# Minibinder design against a HIT domain-containing protein from Devosiaceae

Target sequence (possibly a single domain of the protein): MSAPADTVVGQRVALAREGRNPWLVARVSSGWVVMSDKQVVPGQLILLADPVVTTLNDLGPRERISFLTDMVLIGDALLAVTGCLRVNYDILGNTDPALHAHIVPRYVSETEERRVMPIWLYDWSTAELFSEDIHGELRRALGVEIARLTLAQAAE

Starting binder sequence: MLTEKDKEKIKKILDKTYDKLKEDGNTVSPGTDDDGFIEQFFALGKDEFIEVLQKFLKEQGINASKEDLKELLENEEFRKLILKLYKNVQINQ

A model of the two together, with the target as the first chain:
């Protein structure tokens, strides 16, 4: 079983800590928000836990609340920036076994067939890879809104 | 143009916000390469974080232009405080 630091999550957190994560959207209290490598829907985000741990249940009680609260804060940013219909939240870890949450906007423009599916059932072989040319403005807008919400939450 | 009273209000708000962020979250550990981090902020993060600060301060009842906020970065005390806030919300790498 891989140590959490040796996972893709752990490697991406290390890049973020060094200021070298090209997917970075924003730092939040419980970790790092990044664009997903594949943008199955535009604005698909991942919250990478920092410190890097194996599962949600490895966090202490306060850290669990922080992680879950940050997921919702990121979802609020998605709603504000993209106008998506709703946000899906998925904490899995079967393929990459370190704590991360998928935070996925769902749009009325998705086909009727797709709207009733979790994105894990989409055909990922044709998904757009994240690129600055296509997704850079979205990444920037999400970063600004997440940062604003983080400051606003702290000021309350 | 910000008055001295405006600057005092801004400092109090930013200090309080930073204290809360430090209390509630993981802080970046001492020993991070401060020169590299500062360089990243001025090269990549500054304009976007000025936008963040402008929006945040407006919600707090302070209307400051982006030019006003850029001018605050020339003051050592404000620069240090703004960089500490930026470190907690880091955007754009």

All structures and outcomes here come from prediction rather than measurement, and real binding may differ.

## Along the target's C-terminal helix

The first variant is L21R+E51L. In the starting design, our initial incumbent, binder Leu21 rests on target Ala154, while binder Glu51 forms a salt bridge with target Arg140 and touches Val144. Predicted binding is greatly reduced, and the variant is dropped. The model finds no reliable binding position. A charge beside a small nonpolar residue may be costly, though the mutations cannot be judged separately.

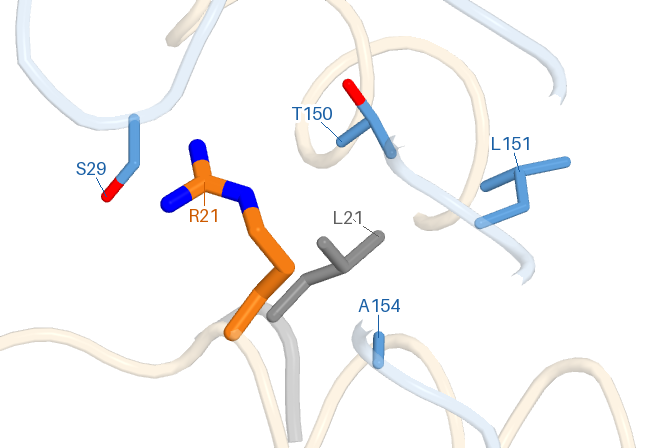
L21R laid onto the incumbent's pose near target Leu151 and Ala154, with the old side chain gray, the new one orange and target residues blue. Only one of the repeated predictions is pictured each time, with dashes for its possible hydrogen bonds; some don't hold up in repeat predictions, and the text doesn't count them.

In K20M+F56H+Q60E, binder Lys20 starts against target Ala154, Phe56 covers target Leu151, Ala152 and Ala155, and Gln60 grazes Ala155. The combination is predicted to be very harmful. The binder's placement becomes uncertain, leaving no contacts to show which mutation matters.

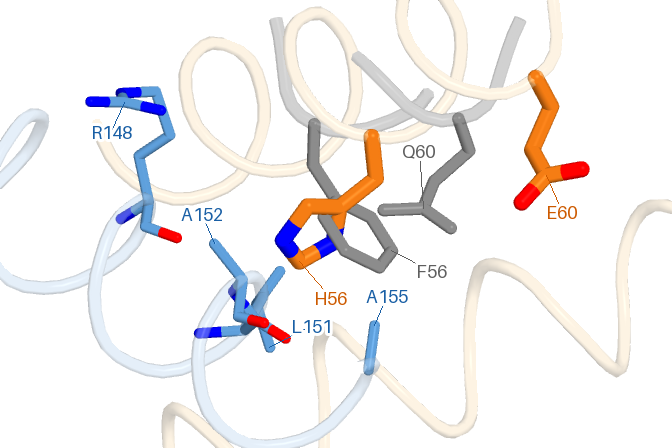
F56H and Q60E overlaid on the incumbent's pose beside target Leu151, Ala152 and Ala155.

F56H+Q93R repeats the histidine and alters the binder's last residue, Gln93, which hydrogen-bonds to the backbone of target Ala16, Arg20 and Asn21. Predicted binding is essentially unchanged, so the incumbent stays. His56 keeps only target Leu151, Arg93 touches only Gly19, and the Arg140 salt bridge disappears. New contacts, including a hydrogen bond from binder Gln40 to the backbone of target Gly19, may compensate. F56H alone therefore seems unlikely to explain the previous result.

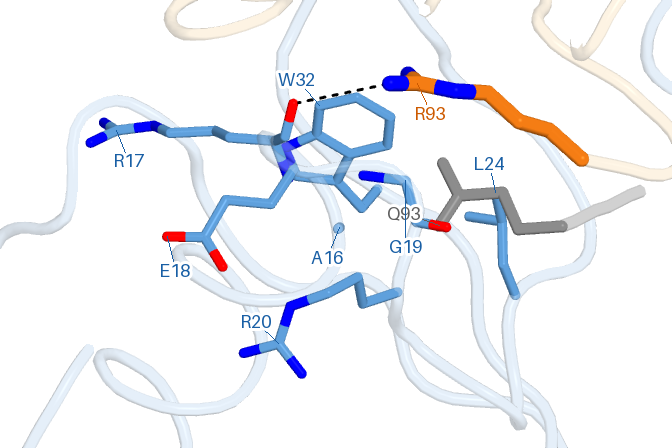
Q93R with target Ala16, Gly19, Arg20 and Leu24.

K20Y+E48N+L53F changes binder residues that touch target Ala154, Arg140 and, faintly, Leu151, respectively. The modelled interface deteriorates sharply, and no dependable complex emerges. Two added aromatic rings could crowd the binder's helices or their contact with the target.

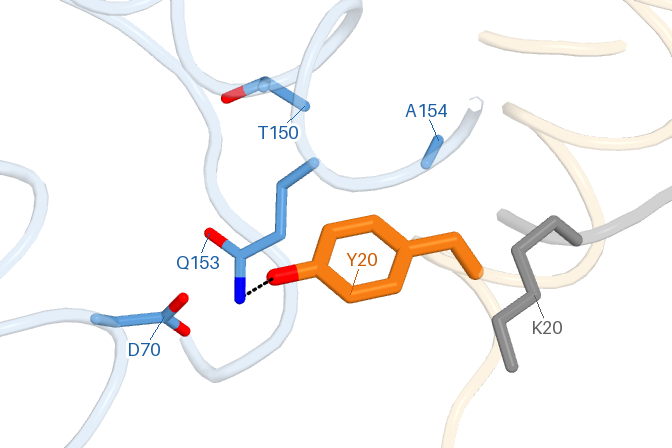
K20Y near target Thr150, Gln153 and Ala154.

## The binder's tail and second helix

Next comes K20A+F49W+I91A. Besides Lys20 on target Ala154, it affects binder Phe49, on target Leu151, and Ile91, on target Ala26 and Gly143. This is predicted to weaken binding severely. The model cannot place the binder with confidence. Alanine may leave a gap under the tail, and tryptophan may be too bulky beside Leu151.

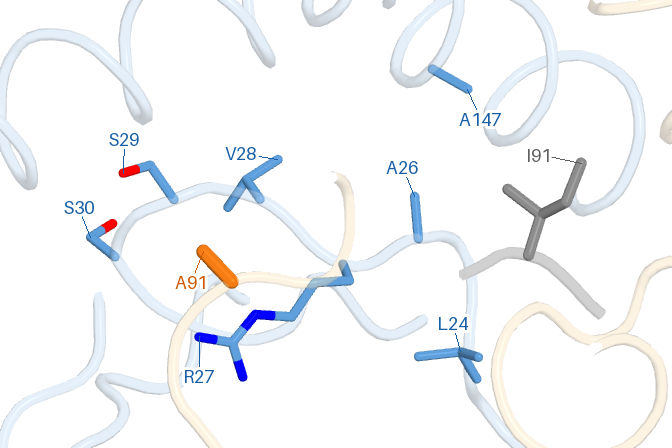
I91A superimposed on the incumbent's pose, with target Leu24, Ala26 and Ala147.

Q40Y+N88D alters two peripheral binder residues: Gln40 skims target Gly19, and Asn88 skims target Arg27 and Val28. Predicted binding drops steeply, with no trustworthy docking arrangement. The faint original contacts do not explain so large a loss.

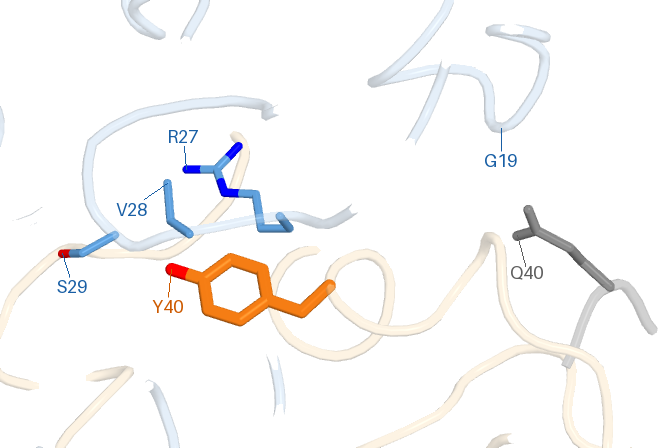
Q40Y placed on the incumbent's pose near target Gly19 and Arg27.

In V52T+K87G+I91V, binder Val52 begins nestled among target Val144, Ala147 and Arg148, Lys87 hardly reaches target Arg27, and Ile91 lies on target Ala26 and Gly143. The set is predicted to diminish binding greatly, and the binding mode is unresolved. Plausibly, threonine puts a hydroxyl in a greasy site, glycine loosens the binder's fourth helix, or valine underfills the space at 91.

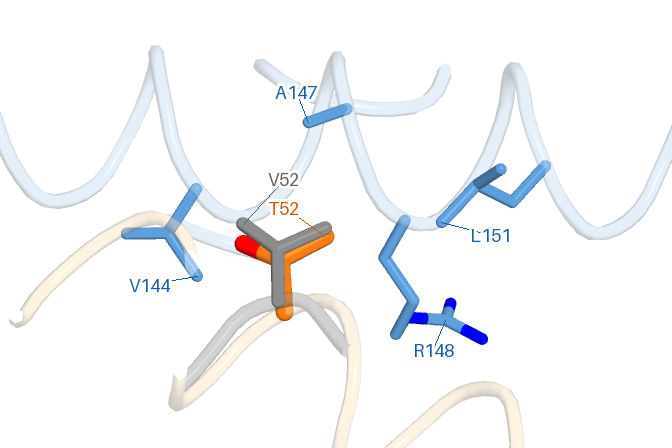
V52T among target Val144, Ala147, Arg148 and Leu151.

E59N+V89I replaces binder Glu59, salt-bridged to target Arg148, and Val89, which touches target Ala147 and Thr150 and shares a backbone hydrogen bond with target Arg27. Predicted binding is much reduced. The model settles on no convincing position. Asparagine cannot form the salt bridge, and a larger residue at 89 might push the paired backbones apart.

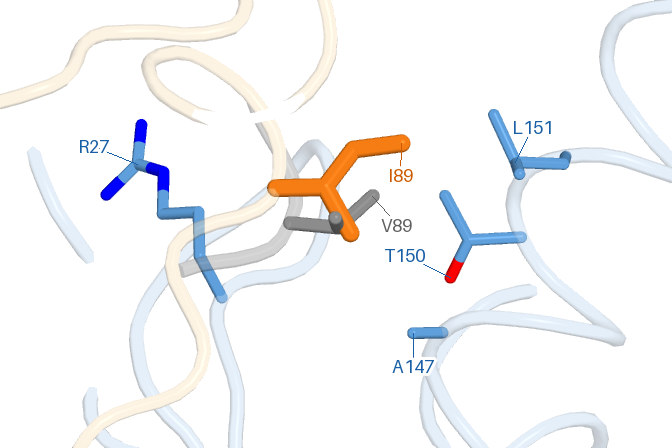
V89I beside target Arg27, Ala147, Thr150 and Leu151.

With K55Q+F56I, the affected contacts are binder Lys55 on target Arg148 and Phe56 on target Leu151, Ala152 and Ala155. The pair is predicted to be strongly harmful. Gln55 still touches Arg148, but Ile56 misses Ala155, and binder Glu51 loses target Arg140 and Val144. Histidine was tolerated at 56 with fewer contacts, so isoleucine's branched shape or the loss of Lys55 seems a likelier cause than reduced coverage.

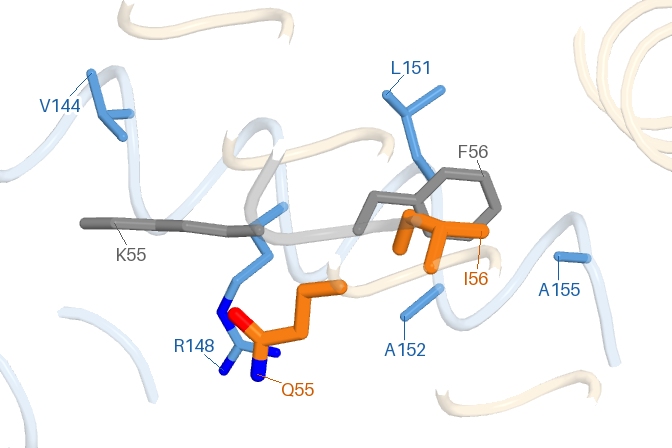
F56I and K55Q facing target Arg148, Leu151, Ala152 and Ala155.

Q40P+K55Y again replaces the binder lysine lying on target Arg148, along with Gln40 at the edge of target Gly19. The modelled interface deteriorates badly, and the binder has no well-defined placement. Proline lacks a backbone NH and could disturb the second helix, though the tyrosine may also contribute.

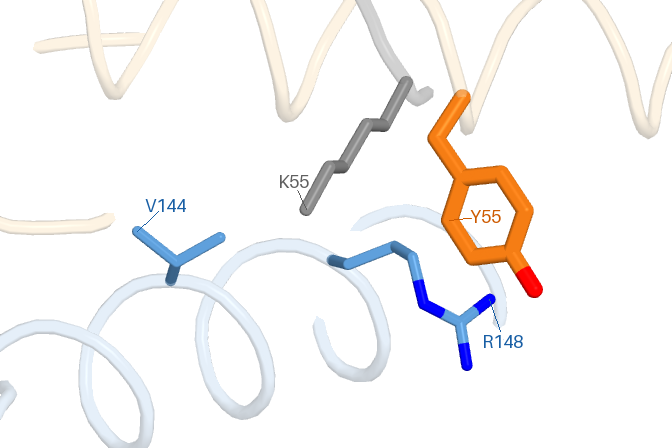
K55Y next to target Val144 and Arg148.

## The binder's loop and the neighboring helix contacts

In T27I+E48L+V89T, binder Thr27 has no consistent target contact, Glu48 leans on target Arg140, and Val89 touches target Ala147 and Thr150 while pairing backbones with Arg27. The combination is predicted to boost binding and becomes the incumbent, carrying all three mutations forward.

Leu48 reaches target Val144 as well as Arg140, which suggests that nonpolar packing suits this spot. Thr89 keeps the backbone bond and Ala147, while Ile27 has no steady partner. Binder Asp24, Asn26 and Val28 gain contacts with target Arg62, Ser29 and Arg27, respectively. The Glu51 salt bridge to target Arg140 is lost, so it appears dispensable. No single mutation can be credited.

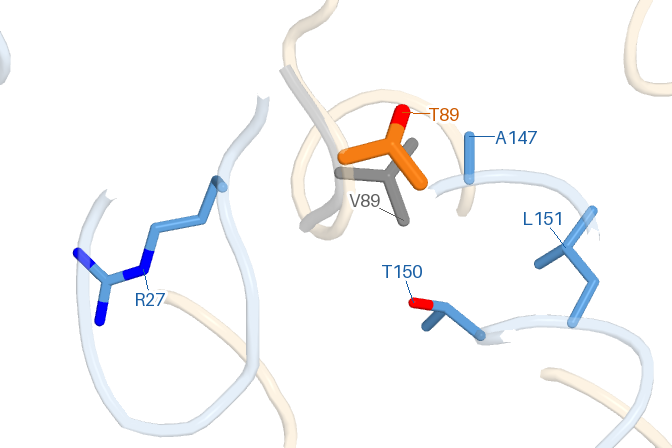
V89T with target Arg27, Ala147, Thr150 and Leu151.

D24E+E51I changes binder Asp24, whose backbone hydrogen-bonds to target Arg62, and Glu51, now resting on target Val144. Predicted binding falls far below the new incumbent's. Glu24 loses that bond and only brushes target Ser29, and Ile51 scarcely meets Val144. The binder's tail also loses contacts with target Val144 and Arg139, hinting at a wider shift in the fit.

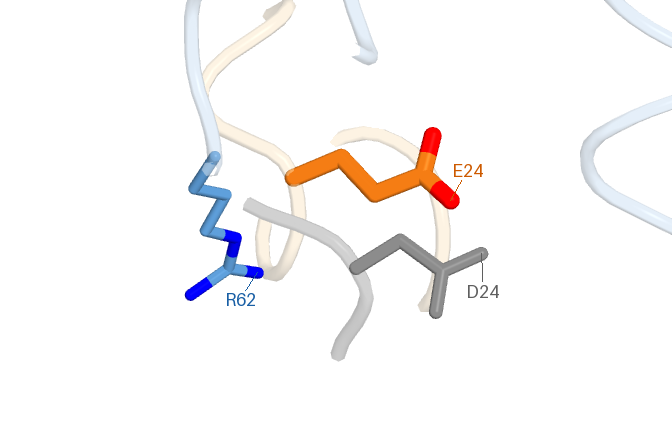
D24E and target Arg62.

L21E+V52L+L53I involves binder Leu21 on target Ala154, Val52 among target Val144, Ala147 and Arg148, and Leu53 just reaching Leu151. It is predicted to weaken binding drastically, and no credible complex results. Position 21 again receives a charge beside a nonpolar surface, and leucine may overfill the site at 52.

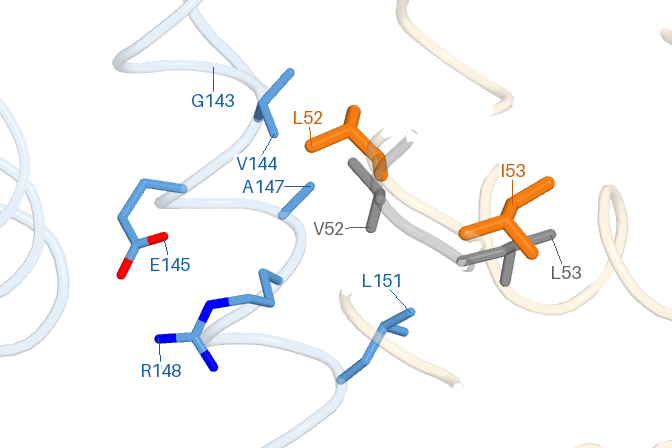
V52L and L53I overlaid on the incumbent's pose, facing target Val144, Ala147, Arg148 and Leu151.

In V28Q+L48R+L53M, binder Val28 starts on target Arg27, Leu48 on target Arg140 and Val144, and Leu53 at the fringe of Leu151. The modelled interface deteriorates markedly. Gln28 keeps Arg27, but Arg48 loses Val144, Met53 has no stable contact, and the binder's hydrogen bonds to target Arg62 and Ser29 vanish. Placing arginine against target Arg140 may add repulsion while giving up nonpolar packing.

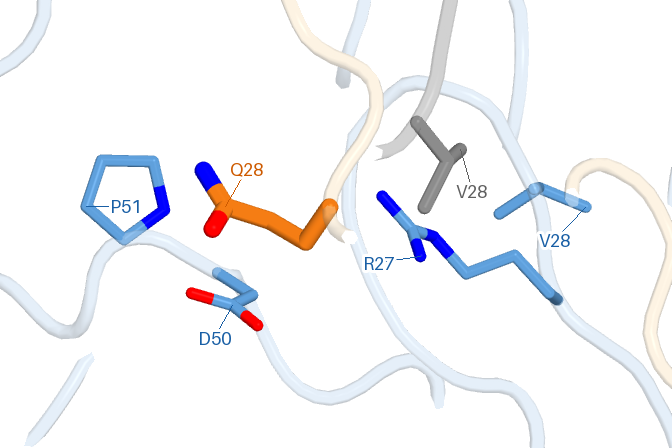
V28Q near target Arg27, Val28, Asp50 and Pro51.

## Around target Arg27 and the helix face

K87W+N88D changes two binder residues that only graze target Arg27, with Asn88 also near target Val28. Predicted binding is far weaker, and the model cannot dock the variant reliably. N88D has now appeared in two heavy losses, never alone. A negative charge near the C-terminal end of a helix can destabilize it, which is one possible cause.

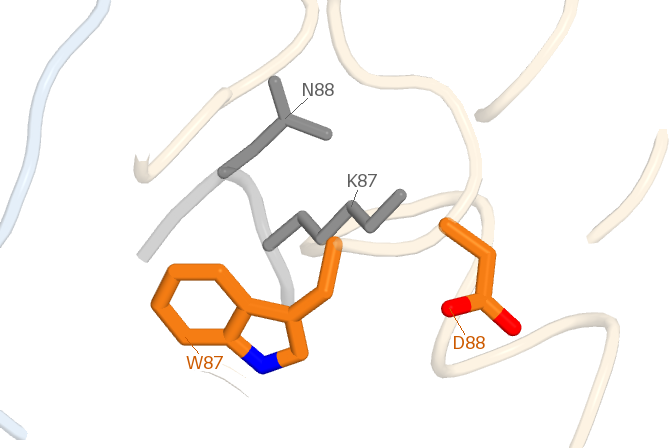
K87W and N88D laid onto the incumbent's pose, with no target residue close enough to draw.

S29G+N88Y pairs binder Ser29, which has no lasting target contact, with another replacement of the lightly touching Asn88. These mutations are predicted to be helpful, and both are carried into a new incumbent. Tyr88 only skims target Arg27, Val28 and Thr150, and Gly29 has no steady contact. The binder's loop rearranges: Ile27 now meets target Arg27, Val28 moves to target Arg17, and Asn26 releases target Ser29. Glycine's flexibility may allow this, but the tyrosine could contribute too.

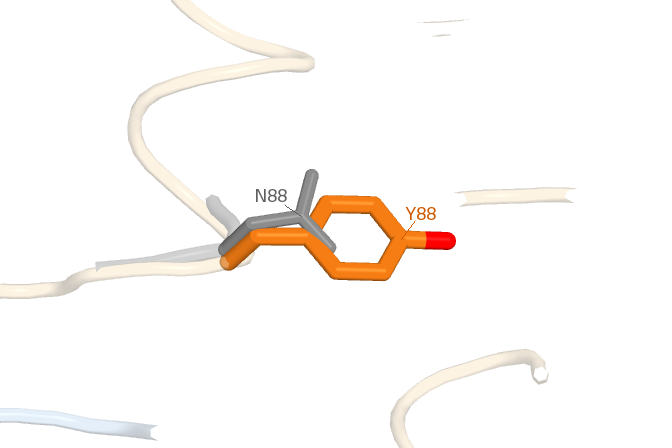
N88Y, with no target residue near enough to be shown.

L21W+F56W enlarges binder Leu21, on target Ala154, and Phe56, on target Leu151, Ala152 and Ala155. Against the updated incumbent, predicted binding is severely reduced. No clear binding position remains, perhaps because the target helix leaves too little room for two indole rings.

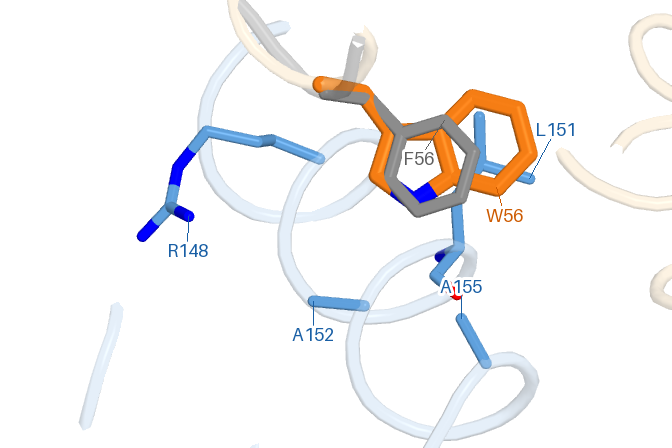
F56W superimposed on the incumbent's pose by target Leu151, Ala152 and Ala155.

In I27E+K55L+I91H, binder Ile27 begins on target Arg27, Lys55 on target Val144 and Arg148, and Ile91 among target Ala26, Gly143, Val144 and Ala147. The variant is predicted to diminish binding sharply and is not kept. Glu27 has no regular partner, Leu55 retains only Arg148, and His91 trades its whole site for target Trp32. Binder Phe49 also loses target Leu151. A polar ring probably fits poorly where isoleucine sat, though the other mutations may share the blame.

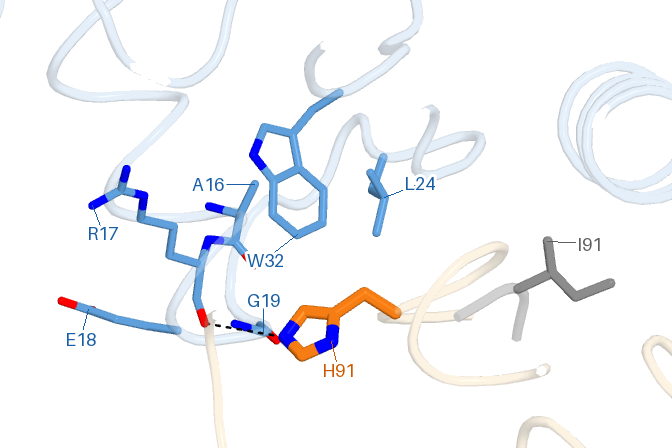
I91H with the old binder laid onto the new pose, near target Gly19, Leu24 and Trp32.

## What the target favors

The best design is the starting binder with T27I+S29G+E48L+N88Y+V89T. Its interface is modelled confidently, and its predicted binding is much better than at the start.

Final sequence: MLTEKDKEKIKKILDKTYDKLKEDGNIVGPGTDDDGFIEQFFALGKDLFIEVLQKFLKEQGINASKEDLKELLENEEFRKLILKLYKYTQINQ

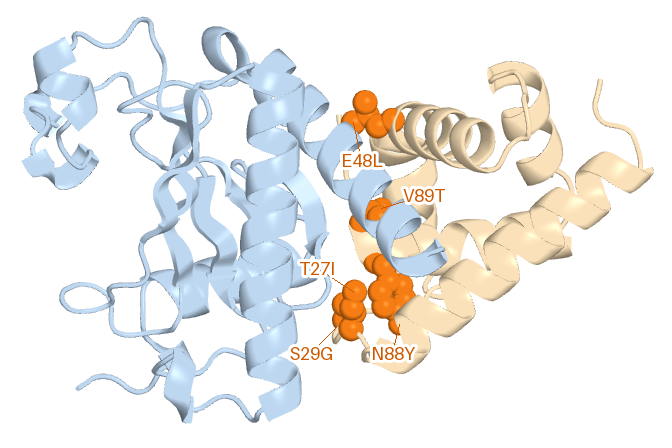
The final complex, with the target pale blue, the binder pale orange and the mutated side chains as orange spheres.

Every variant combines mutations, so preferences at single positions are inferences. The predictions favor closely fitted, mostly nonpolar packing along the target helix from Arg140 to Ala155. On the binder, that means leucine at 48, a compact valine at 52, phenylalanine at 49 and 56 around target Leu151, and leucine at 21 against target Ala154. Histidine is tolerated at 56 in one combination. Lys20 and Lys55 lend their long side chains to the packing, and Glu59 supplies a salt bridge to target Arg148.

In the binder's tail, the predictions favor a small residue such as Thr89, with its backbone bonded to target Arg27, and isoleucine at 91 between target Ala26 and the helix. They also favor a loop with Ile27, Val28 and Gly29, whose nonpolar side chains lie on target Arg27 and Arg17, together with Tyr88 at the rim.

The changes to avoid, each seen only in combinations with much weaker predicted binding, are charges at binder position 21, arginine at 48, aspartate at 88, tryptophan at 21, 49 or 56, proline in the second helix, and the replacements tried for Lys20, Glu51, Val52, Leu53, Lys55 and Ile91.